The target is a bacterial addiction module toxin of the RelE/StbE family.

Target sequence: MKVSITKTSKKSLEKLDNTIQKRILDFLSDLETLENPRIKGKSLKGELKEYWRYRVGDYRILSKIIDNELIILVIDIGHRKNIYNN

Starting nanobody sequence: QVQLVESGGGLVQPGGSLRLSCAASGFTGKYDAVNWVRQPPGKGLEWVSDIMMSSDTTTYADSVEGRFTIIRDNDKKMVYLQMTSLKTEDTAVYYCARGNFLNIEKQLERGFDYEGQGTQVTVSS

The two are predicted to dock like this:
């Protein structure tokens, strides 16, 4: 499935340490090889069930699947302060 | 050696479509990217889109997202920019440029590395 990254998410990615940037990009490249990238992630609950999240180390990746394309919406650190940030 | 040559510009009406081509060869880095940049009349360079050459991971500027699609054909060593729903604001000289998929802001500050003279896209009634 094709993967695209929003400009906002790419800016967030670019602020991270280079090692983490590469790990996230490599994860996204692996997802691209899948016909159904949902198998590596979890859907959000309730009204947000159309969104999918992935985890790479301490980072959470929020995404959406539209027309057989995985769109990366948010890349953020997933620690205690951000537990309510979908 | 990286080599980049763009083509496919022309005159088109608003709402129309056009596909730009970039002959793109010599990429060996895992995070190497082809960028599309454009220069509107009397303005500076504006970044449009990129694609990672080791995969098909893409990014789009907000102004073109949903209208433009960047496509890689590795067998033909080509990168395309499929433009649809064209607006008069899309009028510019378009360049394909090498870069890194990351550090876009640093690339904008330093200037993109392009070799061609660009391809003119004119969107006019």
């Amino acid at each position: 499935m094709k993967v695209s990254i929003t400009k906002t998410s790419k800016k967030s990615l670019e602020k991270l340490d280079n090692t983490i940037q590469k790990r996230i990009l490599d994860f996204l490249s692996d997802l691209e090889t899948l016909e159904n990238p949902r198998i590596k992630g979890k859907s959000l609950k309730g009204e947000l069930k159309e969104y999918w999240r992935y985890r790479v180390g301490d980072y959470r990746i929020l995404s959406k699947i539209i027309d057989n394309e995985l769109i990366i919406l948010v890349i953020d650190i997933g620690h205690r302060k951000n537990i309510y940030n979908n | 050696q990286v080599q980049l040559v763009e083509s496919g510009g022309g005159l088109v009406q608003p709402g129309g479509s056009l596909r730009l081509s970039c002959a793109a060869s010599g990429f060996t880095g895992k995070y190497d990217a082809v960028n599309w940049v454009r220069q509107p009349p009397g303005k500076g360079l504006e970044w449009v889109s990129d694609i990672m050459m080791s995969s098909d991971t893409t990014t789009y500027a907000d102004s073109v997202e949903g209208r433009f699609t960047i496509i890689r054909d590795n067998d033909k060593k080509m990168v395309y920019l499929q433009m649809t729903s064209l607006k008069t604001e899309d009028t510019a000289v378009y360049y394909c440029a090498r870069g890194n998929f990351l550090n876009i802001e640093k690339q904008l500050e330093r200037g993109f590395d392009y070799e061609g003279q660009g391809t003119q896209v004119t969107v006019s009634s």

All structures and effects on binding described here were predicted by computer, and none was measured at the bench.

Round 1 introduced p.Asp56Gly + p.Asn103Gly into the binder. Asp56 had a backbone hydrogen bond with target Glu32, although their negative charges lay close together, and Asn103 had one with target Glu14. The result was a predicted loss, so the starting design stayed. The binder could not be placed reliably, and neither mutation could be blamed alone.

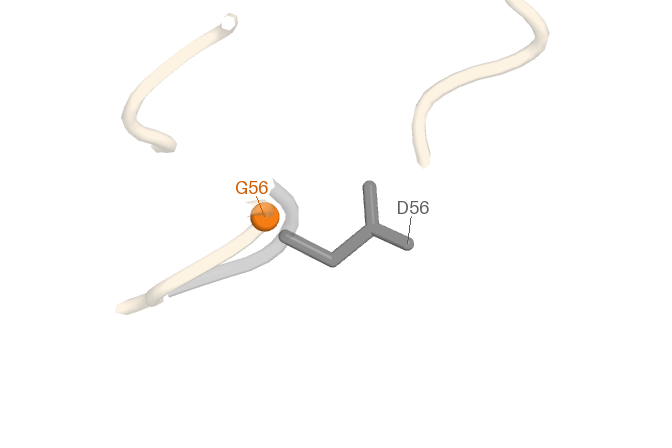
The site of p.Asp56Gly, with the old binder overlaid on the new pose (old side chain gray, new orange); target residues, blue in close-ups, are too distant to appear. Here and below, any dashes link polar atoms that lie close in one sampled model; the text follows the consensus of the predictions, so the two can differ.

Round 2 tried p.Asp56His, replacing the same acid beside target Glu32. This brought a predicted gain and became the best design so far. His56 kept the backbone hydrogen bond and also rested against Glu32, while binder Ile104 lost its backbone bond with target Glu14. Trading charge repulsion for side-chain contact probably helped.

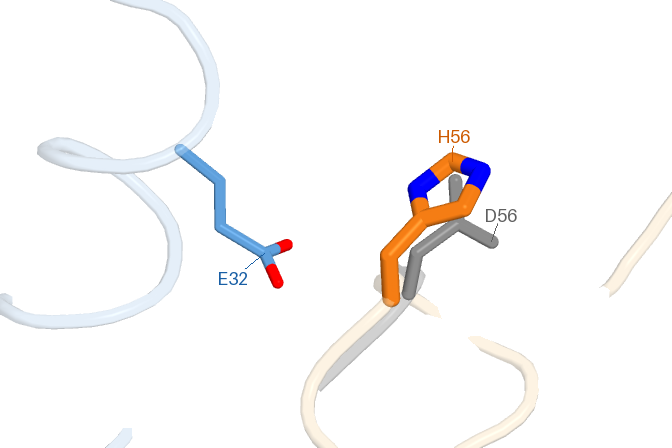
Binder p.Asp56His beside target Glu32.

In round 3, p.Phe101Gln replaced a binder ring that lay against target Ile5, Lys10 and Leu25; the residue also had a backbone hydrogen bond with Lys10. A large predicted loss followed, with no dependable binding pose. Polar glutamine presumably could not cover this greasy patch as the ring had.

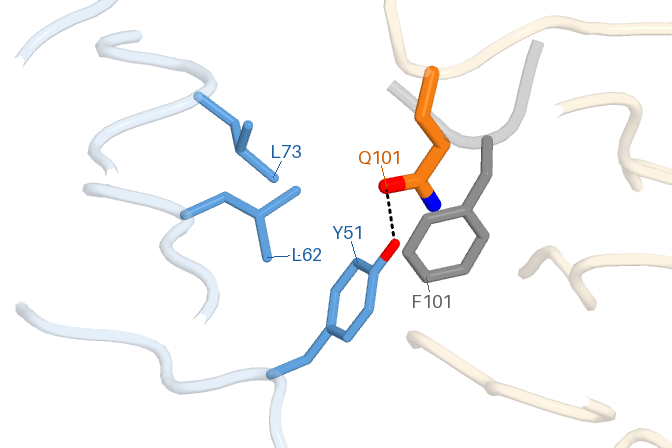
Binder p.Phe101Gln near target Tyr51, Leu62 and Leu73, with the old binder overlaid on the new pose.

Round 4 combined p.Ser55Ala + p.Phe101Ser. Binder Ser55 had only grazed target Ser29 and Glu32, whereas Phe101 covered Ile5, Lys10 and Leu25. The pair gave a large predicted loss and an uncertain complex. Losing the ring seemed the likelier cause, though the mutations were not separated.

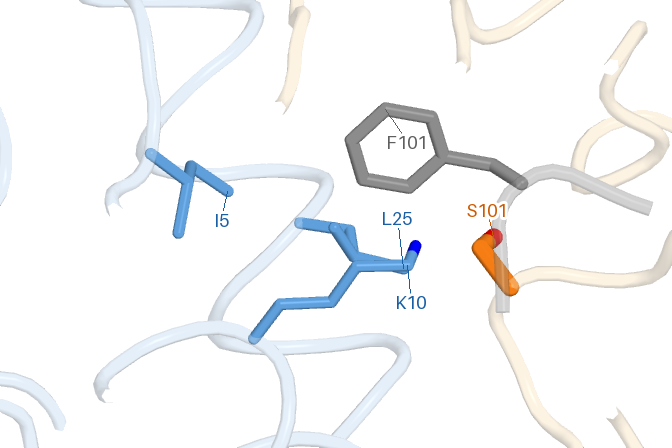
Binder p.Phe101Ser with target Ile5, Lys10 and Leu25.

Round 5 made p.Thr57Tyr, where the binder's threonine had lightly brushed target Val3, Ile5 and Glu32. The predicted loss was large. No trustworthy pose emerged, perhaps because a rigid ring was too bulky for the space between the target's strand and helix.

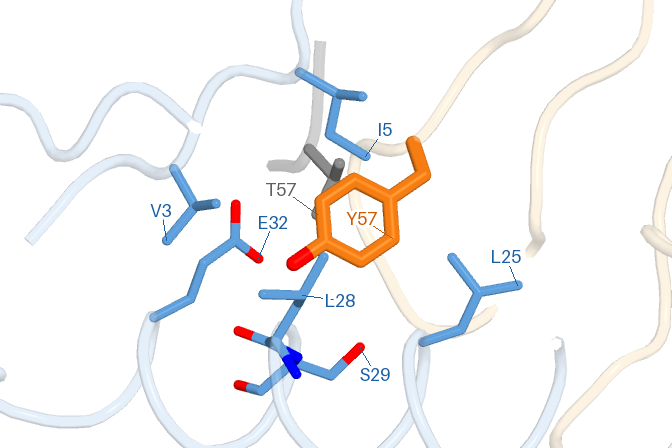
Binder p.Thr57Tyr among target Val3, Ile5, Leu28 and Glu32.

Round 6 tested p.Tyr31Leu at a binder tyrosine that leaned on Lys22 and Leu25 of a target helix. It produced a large predicted loss and left the binder's placement in doubt. Leucine is hydrophobic, but may have lacked the ring's reach and flat surface.

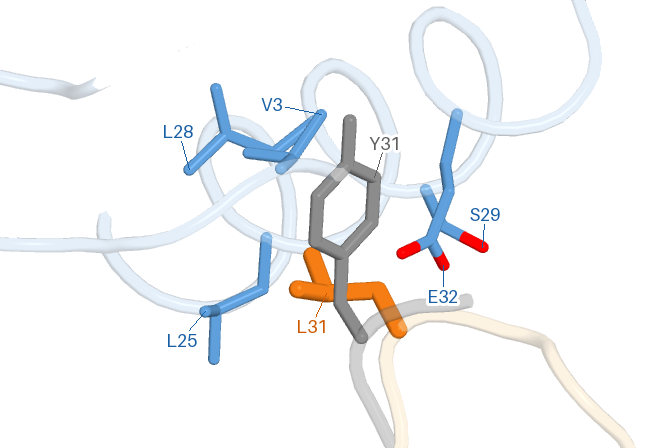
Binder p.Tyr31Leu near target Leu25, Leu28 and Ser29, with the old binder overlaid on the new pose.

With p.Tyr31Asp, round 7 exchanged that same contact with target Lys22 and Leu25 for an acid. Again there was a large predicted loss, and no pose could be trusted. Aspartate can pair with lysine, but was probably too short and polar to replace the ring.

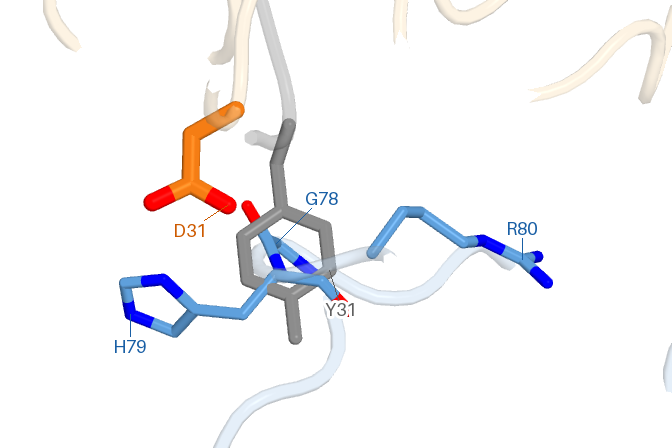
Binder p.Tyr31Asp near target Gly78, His79 and Arg80, with the old binder overlaid on the new pose.

Round 8 brought in p.Thr59Arg where binder Thr59 sat against target Lys10. The outcome was a large predicted loss, without a settled pose. A long, positive side chain plausibly both crowded and repelled the lysine.

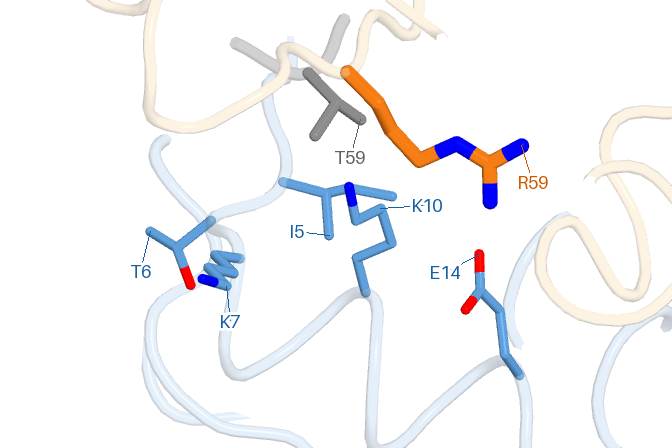
Binder p.Thr59Arg with target Ile5, Lys7, Lys10 and Glu14.

Round 9 applied p.Phe101Glu to the binder ring covering target Ile5, Lys10 and Leu25. It ended in a large predicted loss with no reliable complex. Any attraction to Lys10 apparently could not replace hydrophobic contact, to which a lysine's long carbon chain can itself contribute.

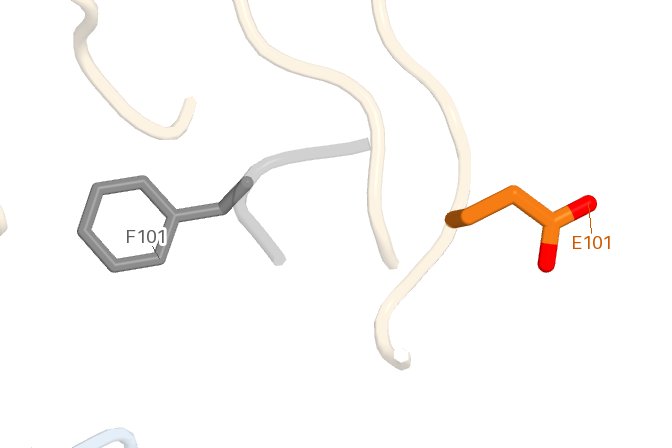
Binder p.Phe101Glu, with the old binder overlaid on the new pose and no target residue near enough to draw.

Round 10 paired p.Thr57Ile + p.Glu109Lys. Binder Thr57 had only skimmed target Val3, Ile5 and Glu32, and Glu109 had no lasting target contact. A large predicted gain put both mutations into the best design so far. Ile57 nestled against target Val3, Ile5, Leu28 and Ser29 and formed a backbone hydrogen bond with Glu32. Binder Trp47 regained contact with target Lys7, and binder Ile104 its bond with Glu14. Lys109 had no steady partner, so isoleucine filling a hydrophobic hollow was the likelier explanation, although it was not tested alone.

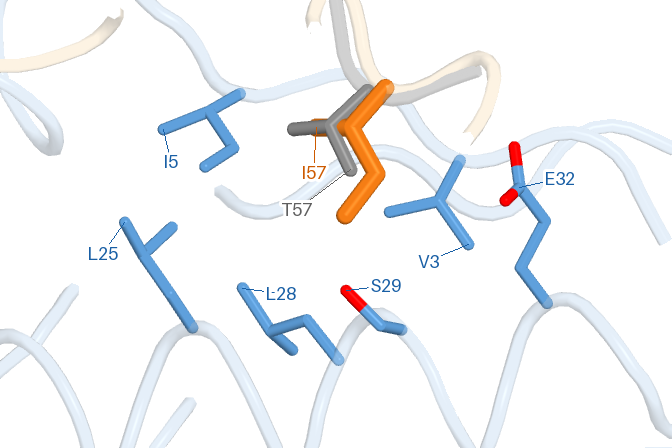
Binder p.Thr57Ile among target Val3, Ile5, Leu28, Ser29 and Glu32.

Round 11 repeated p.Tyr31Leu in this new background, where binder Tyr31 touched target Lys22 and Leu25 and hydrogen-bonded to Asp26. It was a predicted loss. Leu31 scarcely reached Leu25, and neighboring contacts shifted: binder Met52 met Leu25 while Leu102 left it, and binder Ile57 lost target Ile5 and Ser29. Tyrosine's ring and hydroxyl both seemed useful.

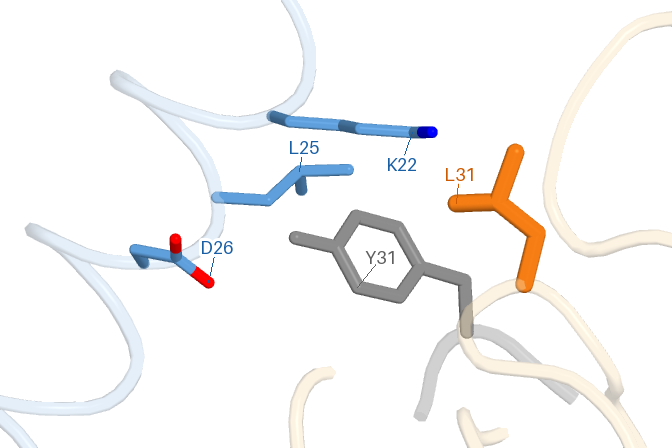
Binder p.Tyr31Leu facing target Lys22, Leu25 and Asp26.

In round 12, p.Thr59Trp replaced a binder threonine that now lay against target Lys7 and Lys10 and hydrogen-bonded to the latter. The design suffered a large predicted loss. Its pose was unresolved, suggesting too little room for tryptophan.

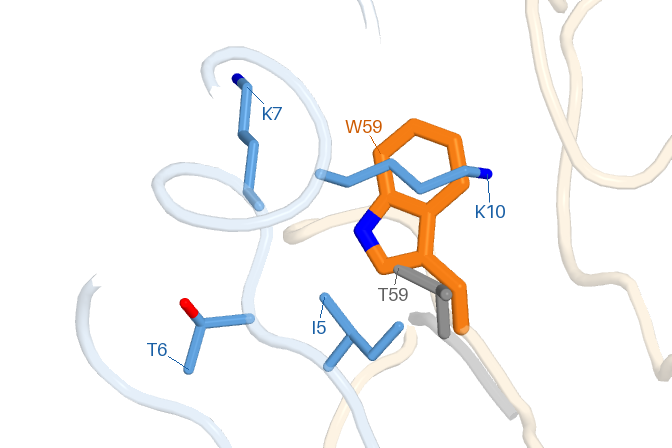
Binder p.Thr59Trp with target Ile5, Thr6, Lys7 and Lys10.

Round 13 used p.Thr59Asp to place an acid by the same two target lysines. This too was a large predicted loss, with no credible pose. Despite its complementary charge, aspartate may have fitted poorly where threonine offered both a methyl group and a hydroxyl.

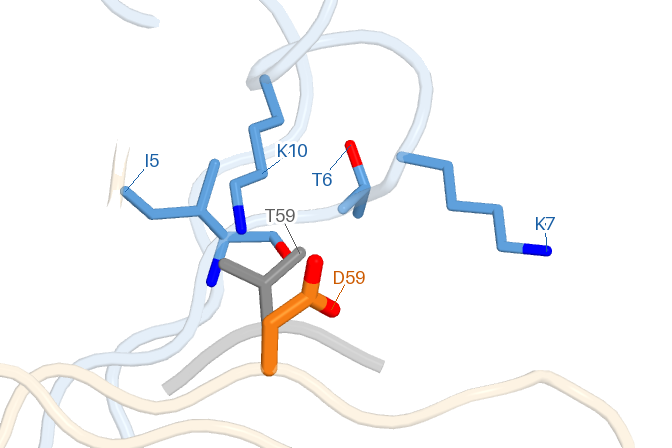
Binder p.Thr59Asp with target Ile5, Thr6, Lys7 and Lys10.

Round 14 made p.His56Lys + p.Ile57Arg. Both binder residues had backbone hydrogen bonds with target Glu32, and Ile57 filled the hollow formed by Val3, Ile5, Leu28 and Ser29. A large predicted loss resulted, and the binder's position became uncertain. Burying arginine's charge was a plausible cost, but the lysine's share was unknown.

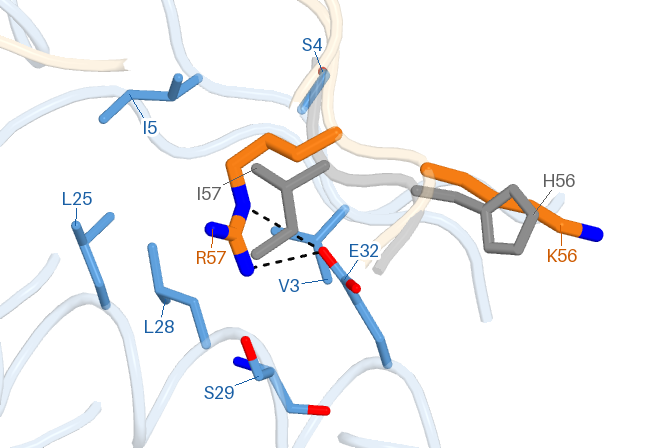
Binder p.His56Lys + p.Ile57Arg near target Val3, Ile5, Leu28 and Glu32.

Round 15 tried p.Gly29Phe + p.His56Ser. Binder Gly29 had no consistent target contact, while His56 had its backbone bond with target Glu32. Together they caused a large predicted loss. Ser56 kept that bond and Phe29 found no steady partner; binder Ile57 lost its own bond with Glu32, and binder Glu105 met target Lys11. These modest changes did not explain so large an effect.

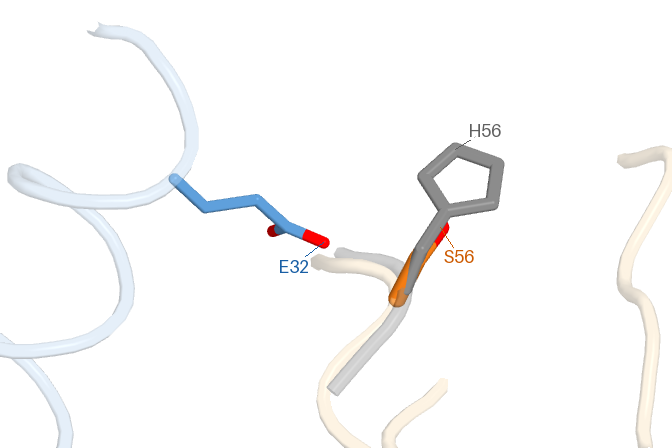
Binder p.His56Ser beside target Glu32.

Round 16 introduced p.Thr58Glu, where the binder's backbone paired with that of Val3 and Ile5 in a target strand. The change came out as a predicted loss. Glu58 formed a salt bridge with target Lys2, touched Ser4 and kept the Ile5 bond, but lost the Val3 bond and approached target Glu69. Weaker strand pairing and charge repulsion may have outweighed the salt bridge.

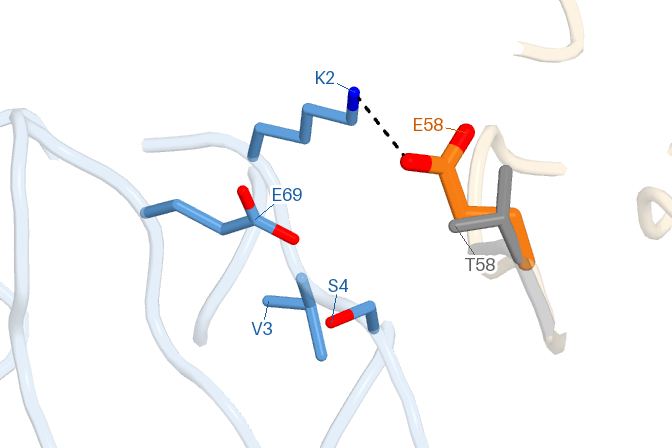
Binder p.Thr58Glu with target Lys2, Val3, Ser4 and Glu69.

In round 17, p.Ile57His altered the binder residue seated against target Val3, Ile5, Leu28 and Ser29. The predicted loss was large. His57 made hydrogen bonds to target Ser29, Glu32 and the Leu25 backbone, yet lost Ile5, while binder Trp47 left target Lys7. Added polar bonds seemed a poor substitute for a snug aliphatic fit.

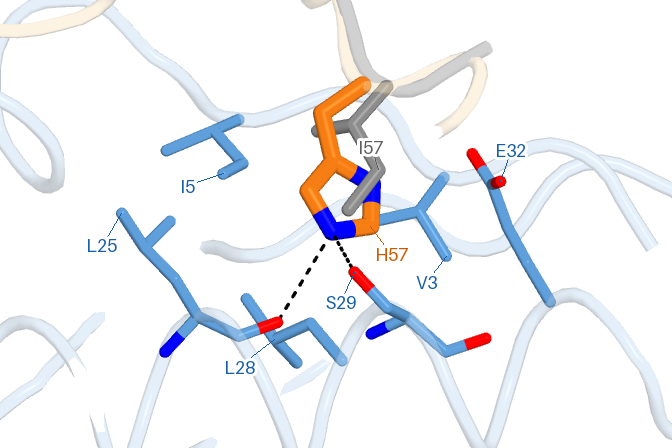
Binder p.Ile57His among target Val3, Ile5, Leu25, Ser29 and Glu32.

Round 18 tested p.Thr59Val, swapping hydroxyl for methyl in the binder residue that touched target Lys7 and Lys10 and hydrogen-bonded to Lys10. A predicted loss followed. Val59 touched both lysines and target Ile5, but the hydrogen bond vanished, as did the salt bridge from binder Asp50 to Lys10. Binder Leu102 also left target Leu13 and Leu25. The hydroxyl may have helped position Lys10.

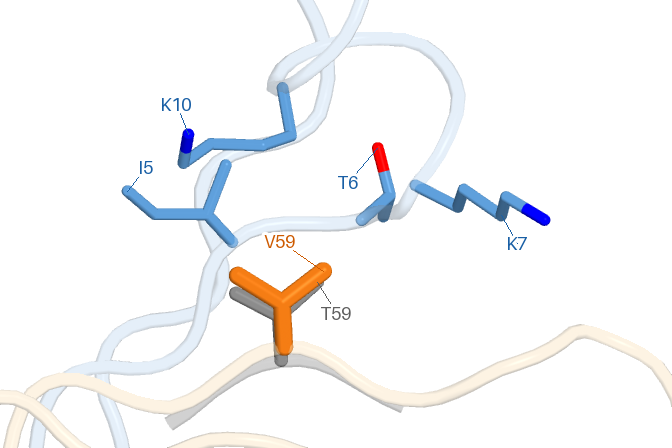
Binder p.Thr59Val with target Ile5, Thr6, Lys7 and Lys10.

Round 19 made p.Asn103Gly alone, at the binder residue sharing a backbone hydrogen bond with target Glu14. It yielded a predicted gain and was kept. Gly103 only grazed Glu14, and binder Trp47 lost target Lys7, so the contacts did not explain the gain; glycine may have eased strain in the loop. In hindsight, suspicion for round 1 fell on p.Asp56Gly, though the backgrounds differed.

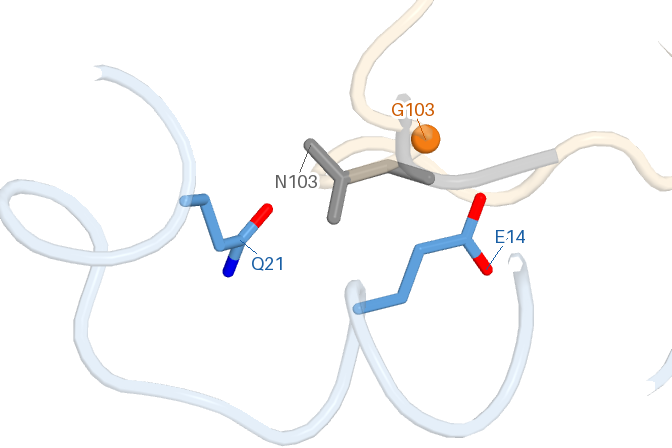
Binder p.Asn103Gly near target Glu14 and Gln21.

The best design overall carried p.Asp56His + p.Thr57Ile + p.Asn103Gly + p.Glu109Lys, a large predicted gain over the start, with a confidently modelled interface.

Final sequence: QVQLVESGGGLVQPGGSLRLSCAASGFTGKYDAVNWVRQPPGKGLEWVSDIMMSSHITTYADSVEGRFTIIRDNDKKMVYLQMTSLKTEDTAVYYCARGNFLGIEKQLKRGFDYEGQGTQVTVSS

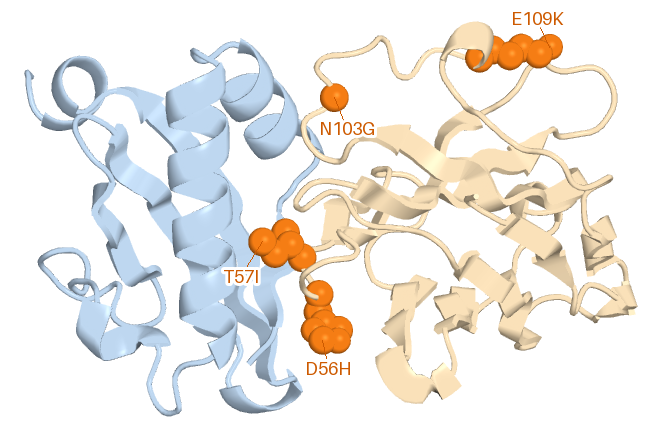
The final complex, with the target pale blue, the binder pale orange and the side chains that differ from the start as orange spheres.

The predictions favored a binder that covered the target's hydrophobic surface between strand and helix: aliphatic Ile57 against Val3, Ile5 and Leu28, aromatic Phe101 against Ile5, Lys10 and Leu25, and Tyr31 and Leu102 around Leu25. Polar contacts framed this core, with binder Thr58 pairing with the target strand, Tyr31 and Lys30 engaging target Asp26, and Asp50 bridging to target Lys10. The predictions also preferred histidine at binder position 56, small, hydroxyl-bearing threonine at 59 and glycine at 103. They disfavored polar replacements at 101, rings at 57, loss of the tyrosine at 31, acids at 56 or 58, and bulk or charge at 59, even where an opposite charge lay nearby on the target.